Fitting a minibinder to an HMG box protein

A phenylalanine sits near the start of one of the target's helices, with a second phenylalanine beside it and a pair of prolines just upstream. It belongs to an HMG box domain-containing protein from Bilateria, a member of a family known for binding and bending DNA.

The target sequence: MGKGDPKKPTGKMSSYAFFVQTCQEEYKKKHPDASVSFSEFSKKCSERWKTMSAKEKGKFEDMAKADKARYEREMKTYIPPKGETKKKFKDPNAPKRPPSAFFLFCSEYHPKIKGEHPGLSMGDVAKKLGETWNNTVAGDKQPYEKKAVELKEKYEKDIAA

The starting design, a 63-residue minibinder: SELERREALALEEAFFLMELARYMRENGVDVDEDTYDELVDYANDKFDEAEDIAEEIMEEEEQ

Computed backbone of the complex, before any changes:
């Protein structure tokens, strides 16, 4: 059973990220079955964030500070699996990690589903992608699996250089 | 501003990838064992990108 590393800490979130997450949760409560364009929702959140007072923003800054403390505490005890390194510093020139076959499929079909059904929620789009993949026969999955292998081989070559 | 736009886009991608990973875990998608971890890693990269942009915005506000 190949689970990821369950001890790996999630990355810390900014105060803006906590604000957006909170806004999305509130919006979902008001509209539990509604489809929402995330781009429009995100734009409205950004506009609201710009007009909020420092006092109002302070609670999200407190959440970010608590999460930073959580992250730092967890990183003190985290031992990365073999072949994985702790990230303290992003290297923009580092080779990108290879995508899985499912991720390649989702990358191809995500814009098609959003274009055909622009009102679907993120969860509904994710559900449709997962169901479509599960209903795809092995032969039709093979091009994505082949591409994933090719990209993994390229990645391994790039990190050896 | 451009930085705020980039932060919002990164957050949108991060949330979508987490929803996709959640669906996989809850519904059993026919994928390799490492696929869930890869999706979470990609989502975390987007959260890290948004965090870096948020720090850049704060630095601009101090000017």
């Amino acid at each position: 059973m190949g689970k990821g590393d369950p001890k790996k800490p999630t990355g810390k979130m900014s105060s803006y990220a906590f604000f957006v997450q909170t806004c999305q949760e509130e919006y979902k409560k008001k509209h539990p079955d509604a489809s929402v364009s995330f781009s429009e929702f995100s734009k409205k959140c950004s506009e609201r964030w710009k007009t909020m007072s420092a006092k109002e923003k302070g609670k999200f800054e407190d959440m970010a500070k608590a999460d930073k403390a959580r992250y730092e505490r967890e990183m003190k005890t985290y031992i990365p699996p073999k072949g994985e390194t702790k990230k303290k510093f992003k290297d923009p020139n580092a080779p990108k990690r290879p995508p899985s076959a499912f991720f390649l499929f989702c990358s191809e079909y995500h814009p098609k589903i959003k274009g055909e059904h622009p009102g679907l929620s993120m969860g509904d789009v994710a559900k449709k992608l997962g169901e479509t993949w599960n209903n795809t026969v092995a032969g039709d999955k093979q091009p994505y699996e082949k591409k994933a292998v090719e990209l993994k081989e390229k990645y391994e070559k790039d990190i050896a250089a | 501003s451009e930085l705020e736009r980039r932060e919002a886009l990164a957050l949108e991608e991060a949330f979508f990838l987490m929803e996709l990973a959640r669906y996989m875990r809850e519904n059993g998608v026919d994928v390799d064992e490492d696929t869930y971890d890869e999706l979470v890693d990609y989502a975390n990269d987007k959260f890290d990108e948004a965090e870096d942009i948020a720090e850049e915005i704060m630095e601009e506000e101090e000017q």

Every structure and binding outcome here was computed rather than measured. Each trial mutated the best design so far. The starting design, two helices joined by a loop, could not be placed reliably on the target, so what its residues touched was unknown.

Trial 1 made Y23W, enlarging an aromatic side chain in the binder's first helix. The variant was predicted to bind about as well as the starting design. Its position on the target remained uncertain, and the mutation was not kept.

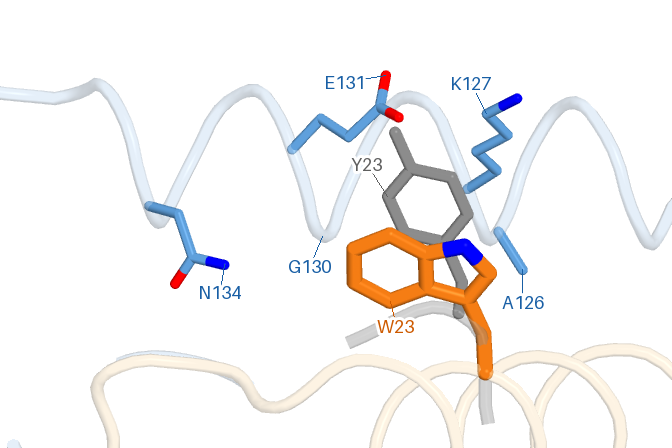
Y23W, with the old side chain in gray, the new one in orange, and target residues A126, K127, G130, E131 and N134 in blue. Here and below, any dashes link polar atoms that lie close in one sampled model; the text counts only contacts that most of the models share.

Trial 2 removed a methyl group from the binder's second helix with T35S. Next to the starting design, this variant was modelled to bind equally well. It too lacked a dependable placement and was set aside.

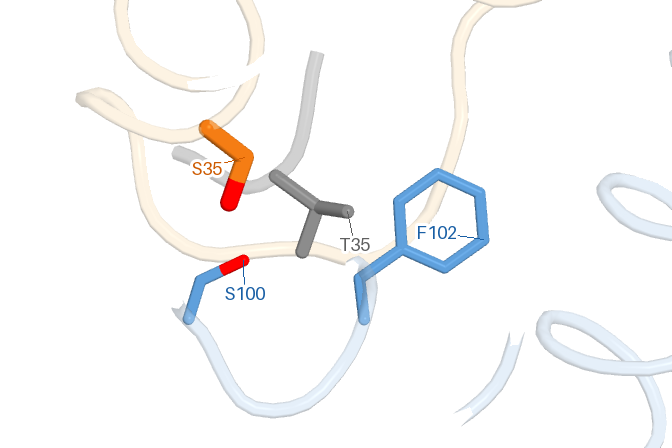
T35S with target residues S100 and F102.

Trial 3 shortened an acidic side chain in the first helix with E7D. The prediction left the binder about equally potent, so glutamate stayed. The aspartate only grazed target Y16, S42 and S46, perhaps too lightly to matter.

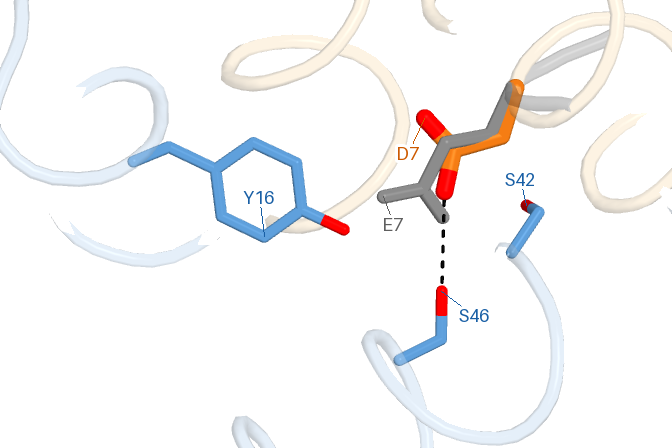
E7D with target Y16, S42 and S46, the old binder laid onto the new pose.

Trial 4 applied the same shortening to the second helix with E55D. I'd call it neutral for predicted binding. The aspartate found no consistent partner on the target and was not retained.

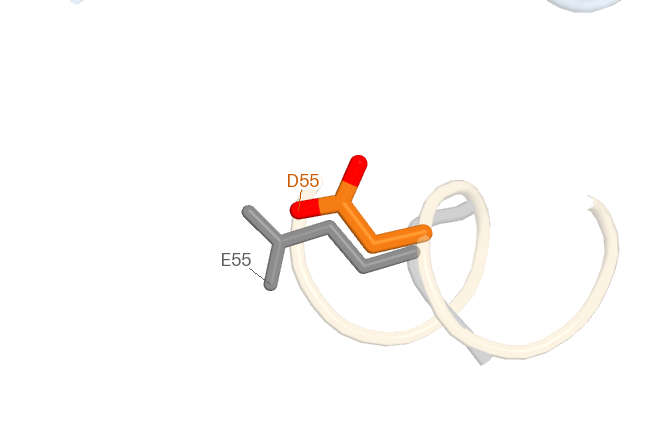
E55D, the old binder laid onto the new pose, with no target residue close enough to draw.

Trial 5 combined D30T in the loop with N44L in the second helix, removing a charge and adding a hydrophobic side chain. The pair seemed to leave computed affinity where it was. No reliable binding arrangement emerged, and both mutations were dropped.

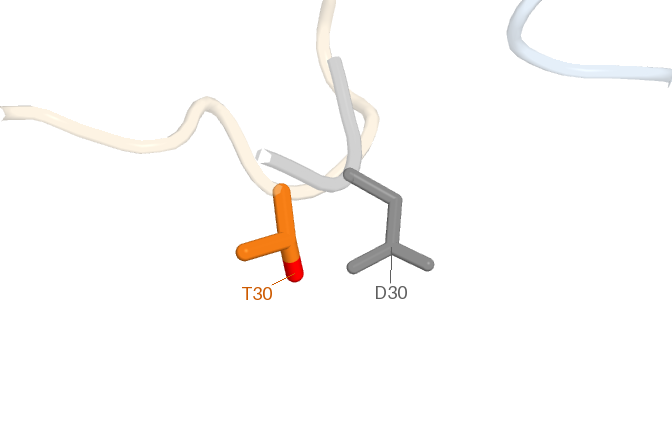
D30T, the old binder laid onto the new pose, with no target residue within drawing range.

Trial 6 exchanged a charge in the second helix for a branched hydrocarbon with E51I. Introduced into this binder, it was a neutral change for modelled binding. The isoleucine rested against target Y16, but that contact apparently offered too little, and the starting design stood.

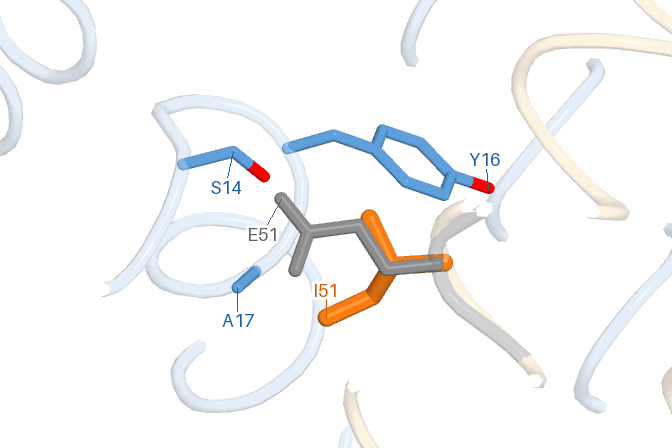
E51I with target S14, Y16 and A17, the old binder laid onto the new pose.

Trial 7 tried E51L at the same position. This variant was expected to bind less avidly than the starting design and was discarded. It could not be placed with confidence, so contacts did not explain why leucine fared worse than its isomer.

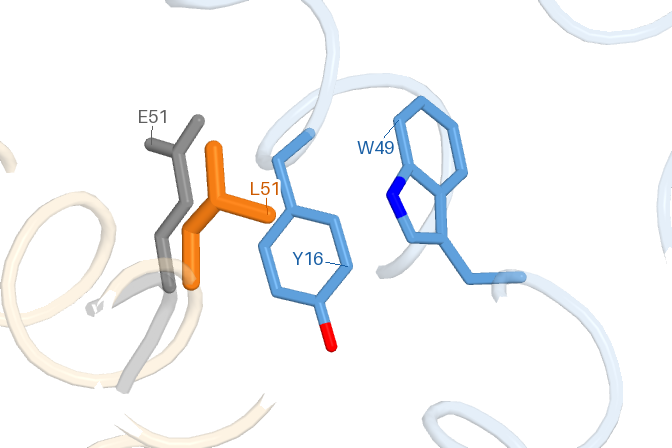
E51L with target Y16 and W49, the old binder laid onto the new pose.

Trial 8 put leucine two positions earlier with E49L. Beside the starting design, it was predicted to bind about equally well. The binder's placement was still unresolved, and nothing was carried forward.

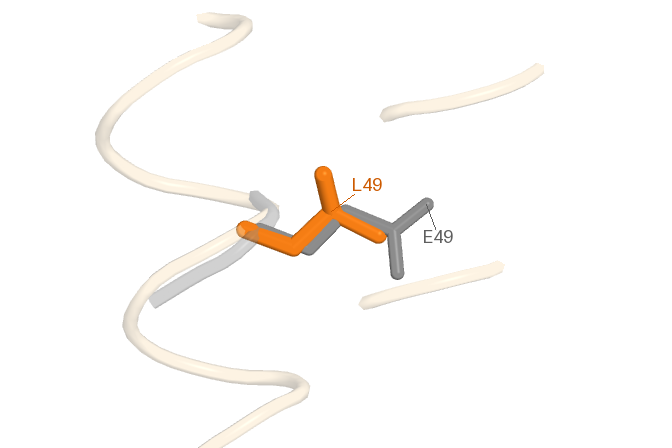
E49L, the old binder laid onto the new pose, with no target residue near enough to show.

Trial 9 replaced a ring in the first helix with a small acid through F16D. The calculation suggested a less potent binder, so phenylalanine stayed. There were no trustworthy contacts to interpret, though lost hydrophobic surface and aspartate's poor fit in helices were both plausible causes.

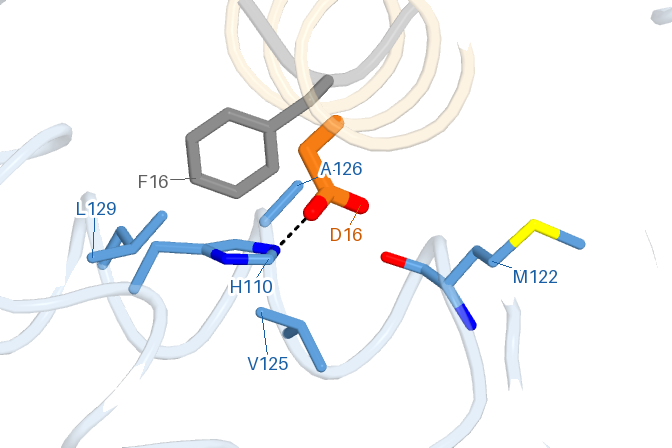
F16D with target H110, M122, V125, A126 and L129.

Trial 10 paired E33P in the loop with A54F in the second helix. I'd call the pair a winner for predicted binding, by a large margin, and it became the best design so far. Binder F54 lay against target Y16 and W49, while P33 made no lasting contact. The new ring may have supplied a partner for those aromatic residues, and proline may have stiffened the loop, but neither mutation was tested alone.

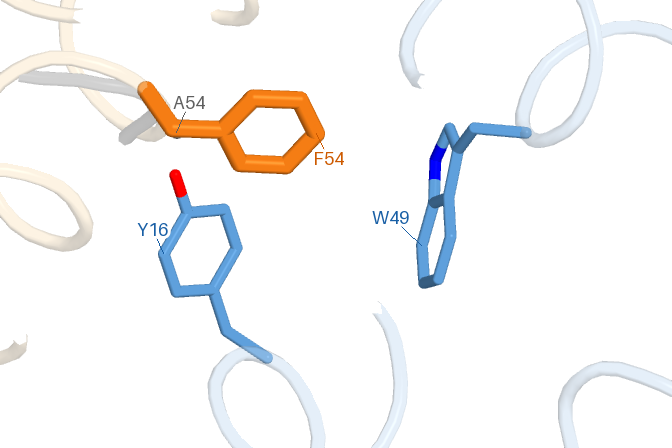
A54F with target Y16 and W49, the old binder laid onto the new pose.

Trial 11 repeated T35S in this new background, where the threonine leaned on target F102. Predicted affinity seemed to stay where it was, and T35 remained. Serine merely brushed target S100 and F102, which suggested that the threonine's methyl group contributed little.

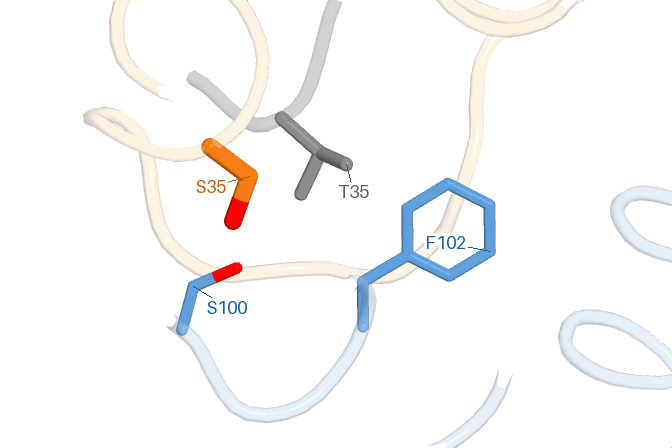
T35S with target S100 and F102.

Trial 12 made F15N in the first helix, where the phenylalanine nestled among target V20, Q21, Q24, F38, F41 and M122. It was a large setback for predicted binding and was rejected. With asparagine, the binder no longer had a reliable placement. A small polar amide probably could not fill a largely hydrophobic pocket that drew on distant parts of the target sequence.

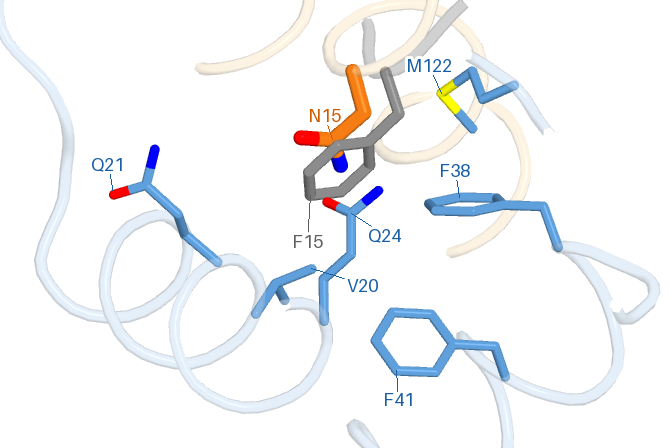
F15N with target V20, Q21, Q24, F38, F41 and M122.

Trial 13 combined V29S and F47Y. The loop valine had touched target F102 and W133, and the second-helix phenylalanine had touched target V20 and Q21. The variant was predicted to bind less avidly than the best design so far, and neither mutation was kept.

Binder S29 had no steady contact, and the backbone hydrogen bonds from binder G28 to target N134 and from binder D30 to target W133 and N134 disappeared. Binder Y47 met target A17 and V20 and hydrogen-bonded to Q21, while binder M58 reached target W49. A loosened loop may have outweighed those gains, although the effects of the two mutations could not be separated.

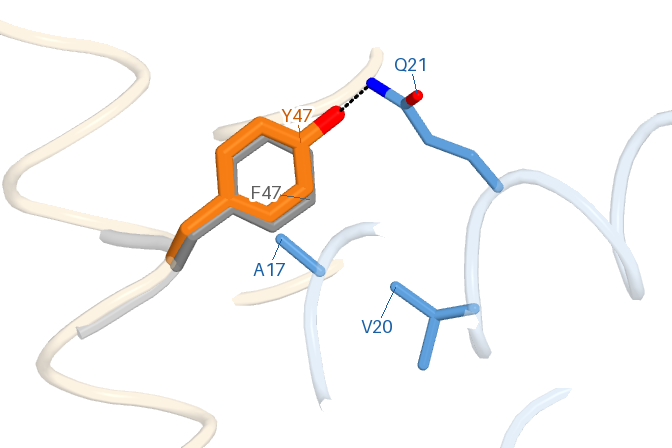
F47Y with target A17, V20 and Q21.

Trial 14 introduced A8H in the first helix, where alanine sat against target F38. Next to the best design so far, the variant bound worse in the model, so alanine stayed. Histidine touched target S42 instead, and binder A50 lost its contact with target Y16. The bulkier, more polar ring may have nudged the binder out of a close fit.

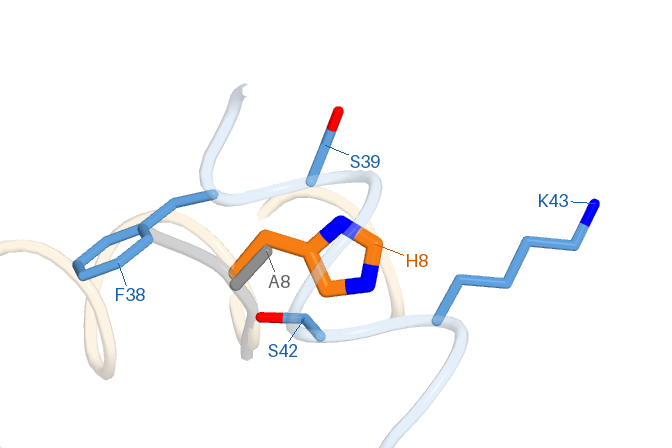
A8H with target F38, S39, S42 and K43.

Trial 15 made Y42R in the second helix. The tyrosine had hydrogen-bonded to the backbone of target R97 and P98 and lain against R97, P99 and F103. The mutation was predicted to render the binder more potent, and this became the best design so far.

Arginine kept the backbone bond to target R97 and the contact with F103. Nearby, binder E38 gained contact with target P99 and hydrogen bonds to the backbone and side chain of S100. The flexible, positive arginine may have helped by giving that glutamate room to settle against the target's loop.

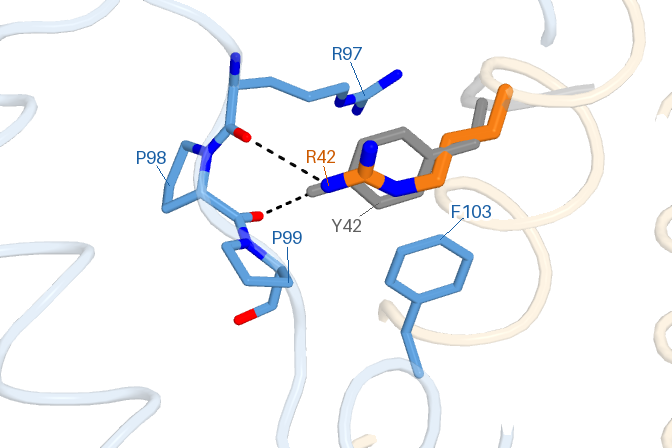
Y42R with target R97, P98, P99 and F103.

Trial 16 tested D48A at a second-helix position with no persistent target contact. I'd call it neutral for computed binding, and it was not adopted. Alanine found no steady partner either, as would be expected outside the interface.

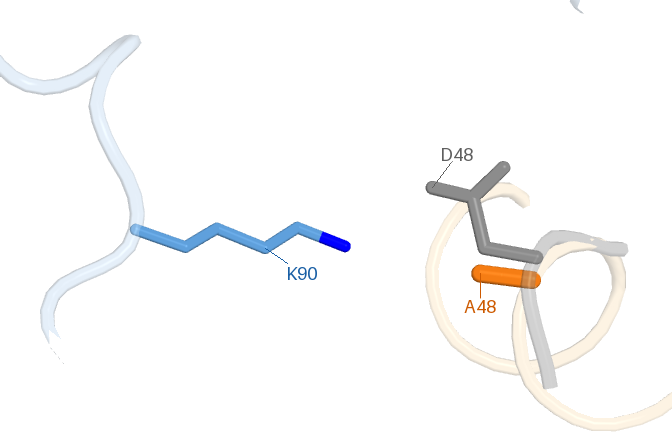
D48A with target K90.

Trial 17 made F54L, replacing the ring that touched target Y16, S46 and W49. Modelled affinity appeared about unchanged, and F54 stayed. Leucine contacted target S46, W49 and K50, while binder E7 traded its hydrogen bonds with target Y16 and S42 for bonding with S46. This patch seemed to accept a sizeable hydrophobic side chain with or without a ring.

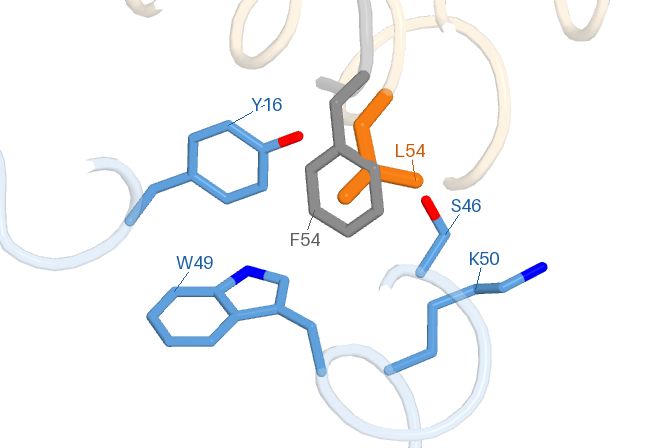
F54L with target Y16, S46, W49 and K50.

Trial 18 made L39F in the second helix, where leucine pressed against target F102. In this binder it was an improvement for predicted binding, and it was kept. The phenylalanine reached both target F102 and F103. Covering that aromatic pair probably outweighed the contacts lost between binder V31 and target W133, binder F47 and target A17, and binder F54 and target S46.

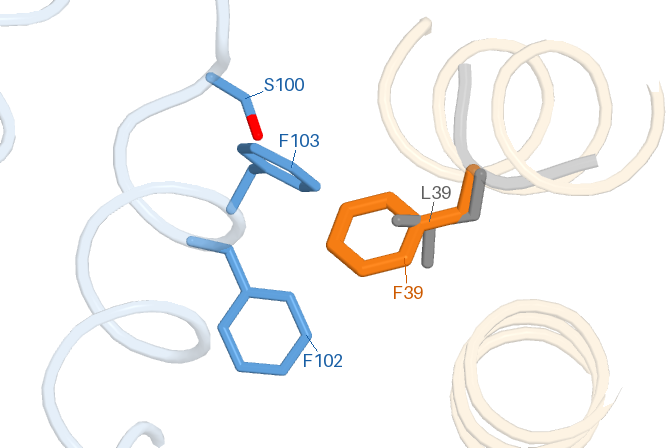
L39F with target S100, F102 and F103.

The best design overall carried E33P, L39F, Y42R and A54F. It had a confidently modelled interface and was predicted to bind far better than the starting design.

Its sequence: SELERREALALEEAFFLMELARYMRENGVDVDPDTYDEFVDRANDKFDEAEDIFEEIMEEEEQ

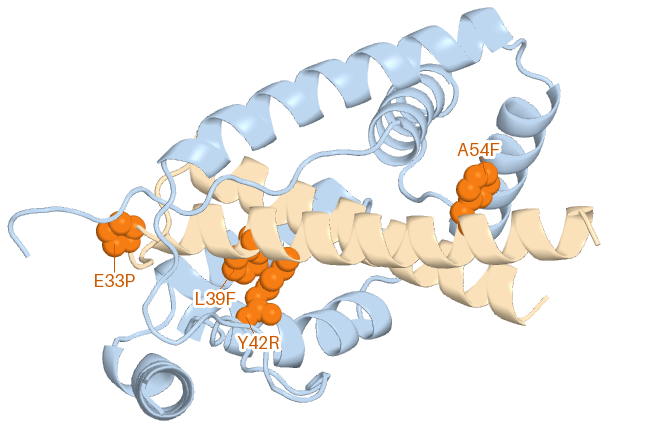
The final complex, with the target in pale blue, the binder in pale orange, and the side chains changed from the start as orange spheres.

For this target, the predictions favored hydrophobic contact along both binder helices. The clearest case was binder F15, whose ring sat among target V20, F38, F41 and M122. Beside it, binder F16 met the target helix bearing V125, A126 and L129, and a small alanine at position 8 fitted against target F38. On the second helix, the predictions preferred phenylalanine to leucine at position 39, facing target F102 and F103, and accepted either at position 54, facing target W49.

They also favored polar contacts around that core. Arginine at binder position 42, alongside E38, suited the target's loop from R97 to S100. The binder's own loop placed V29 against target F102 and offered its backbone to W133 and N134. The changes to avoid, by these predictions, were small polar or charged residues at binder positions 15 and 16, histidine at 8, the combination of V29S and F47Y, and, at least in the starting design, leucine at 51.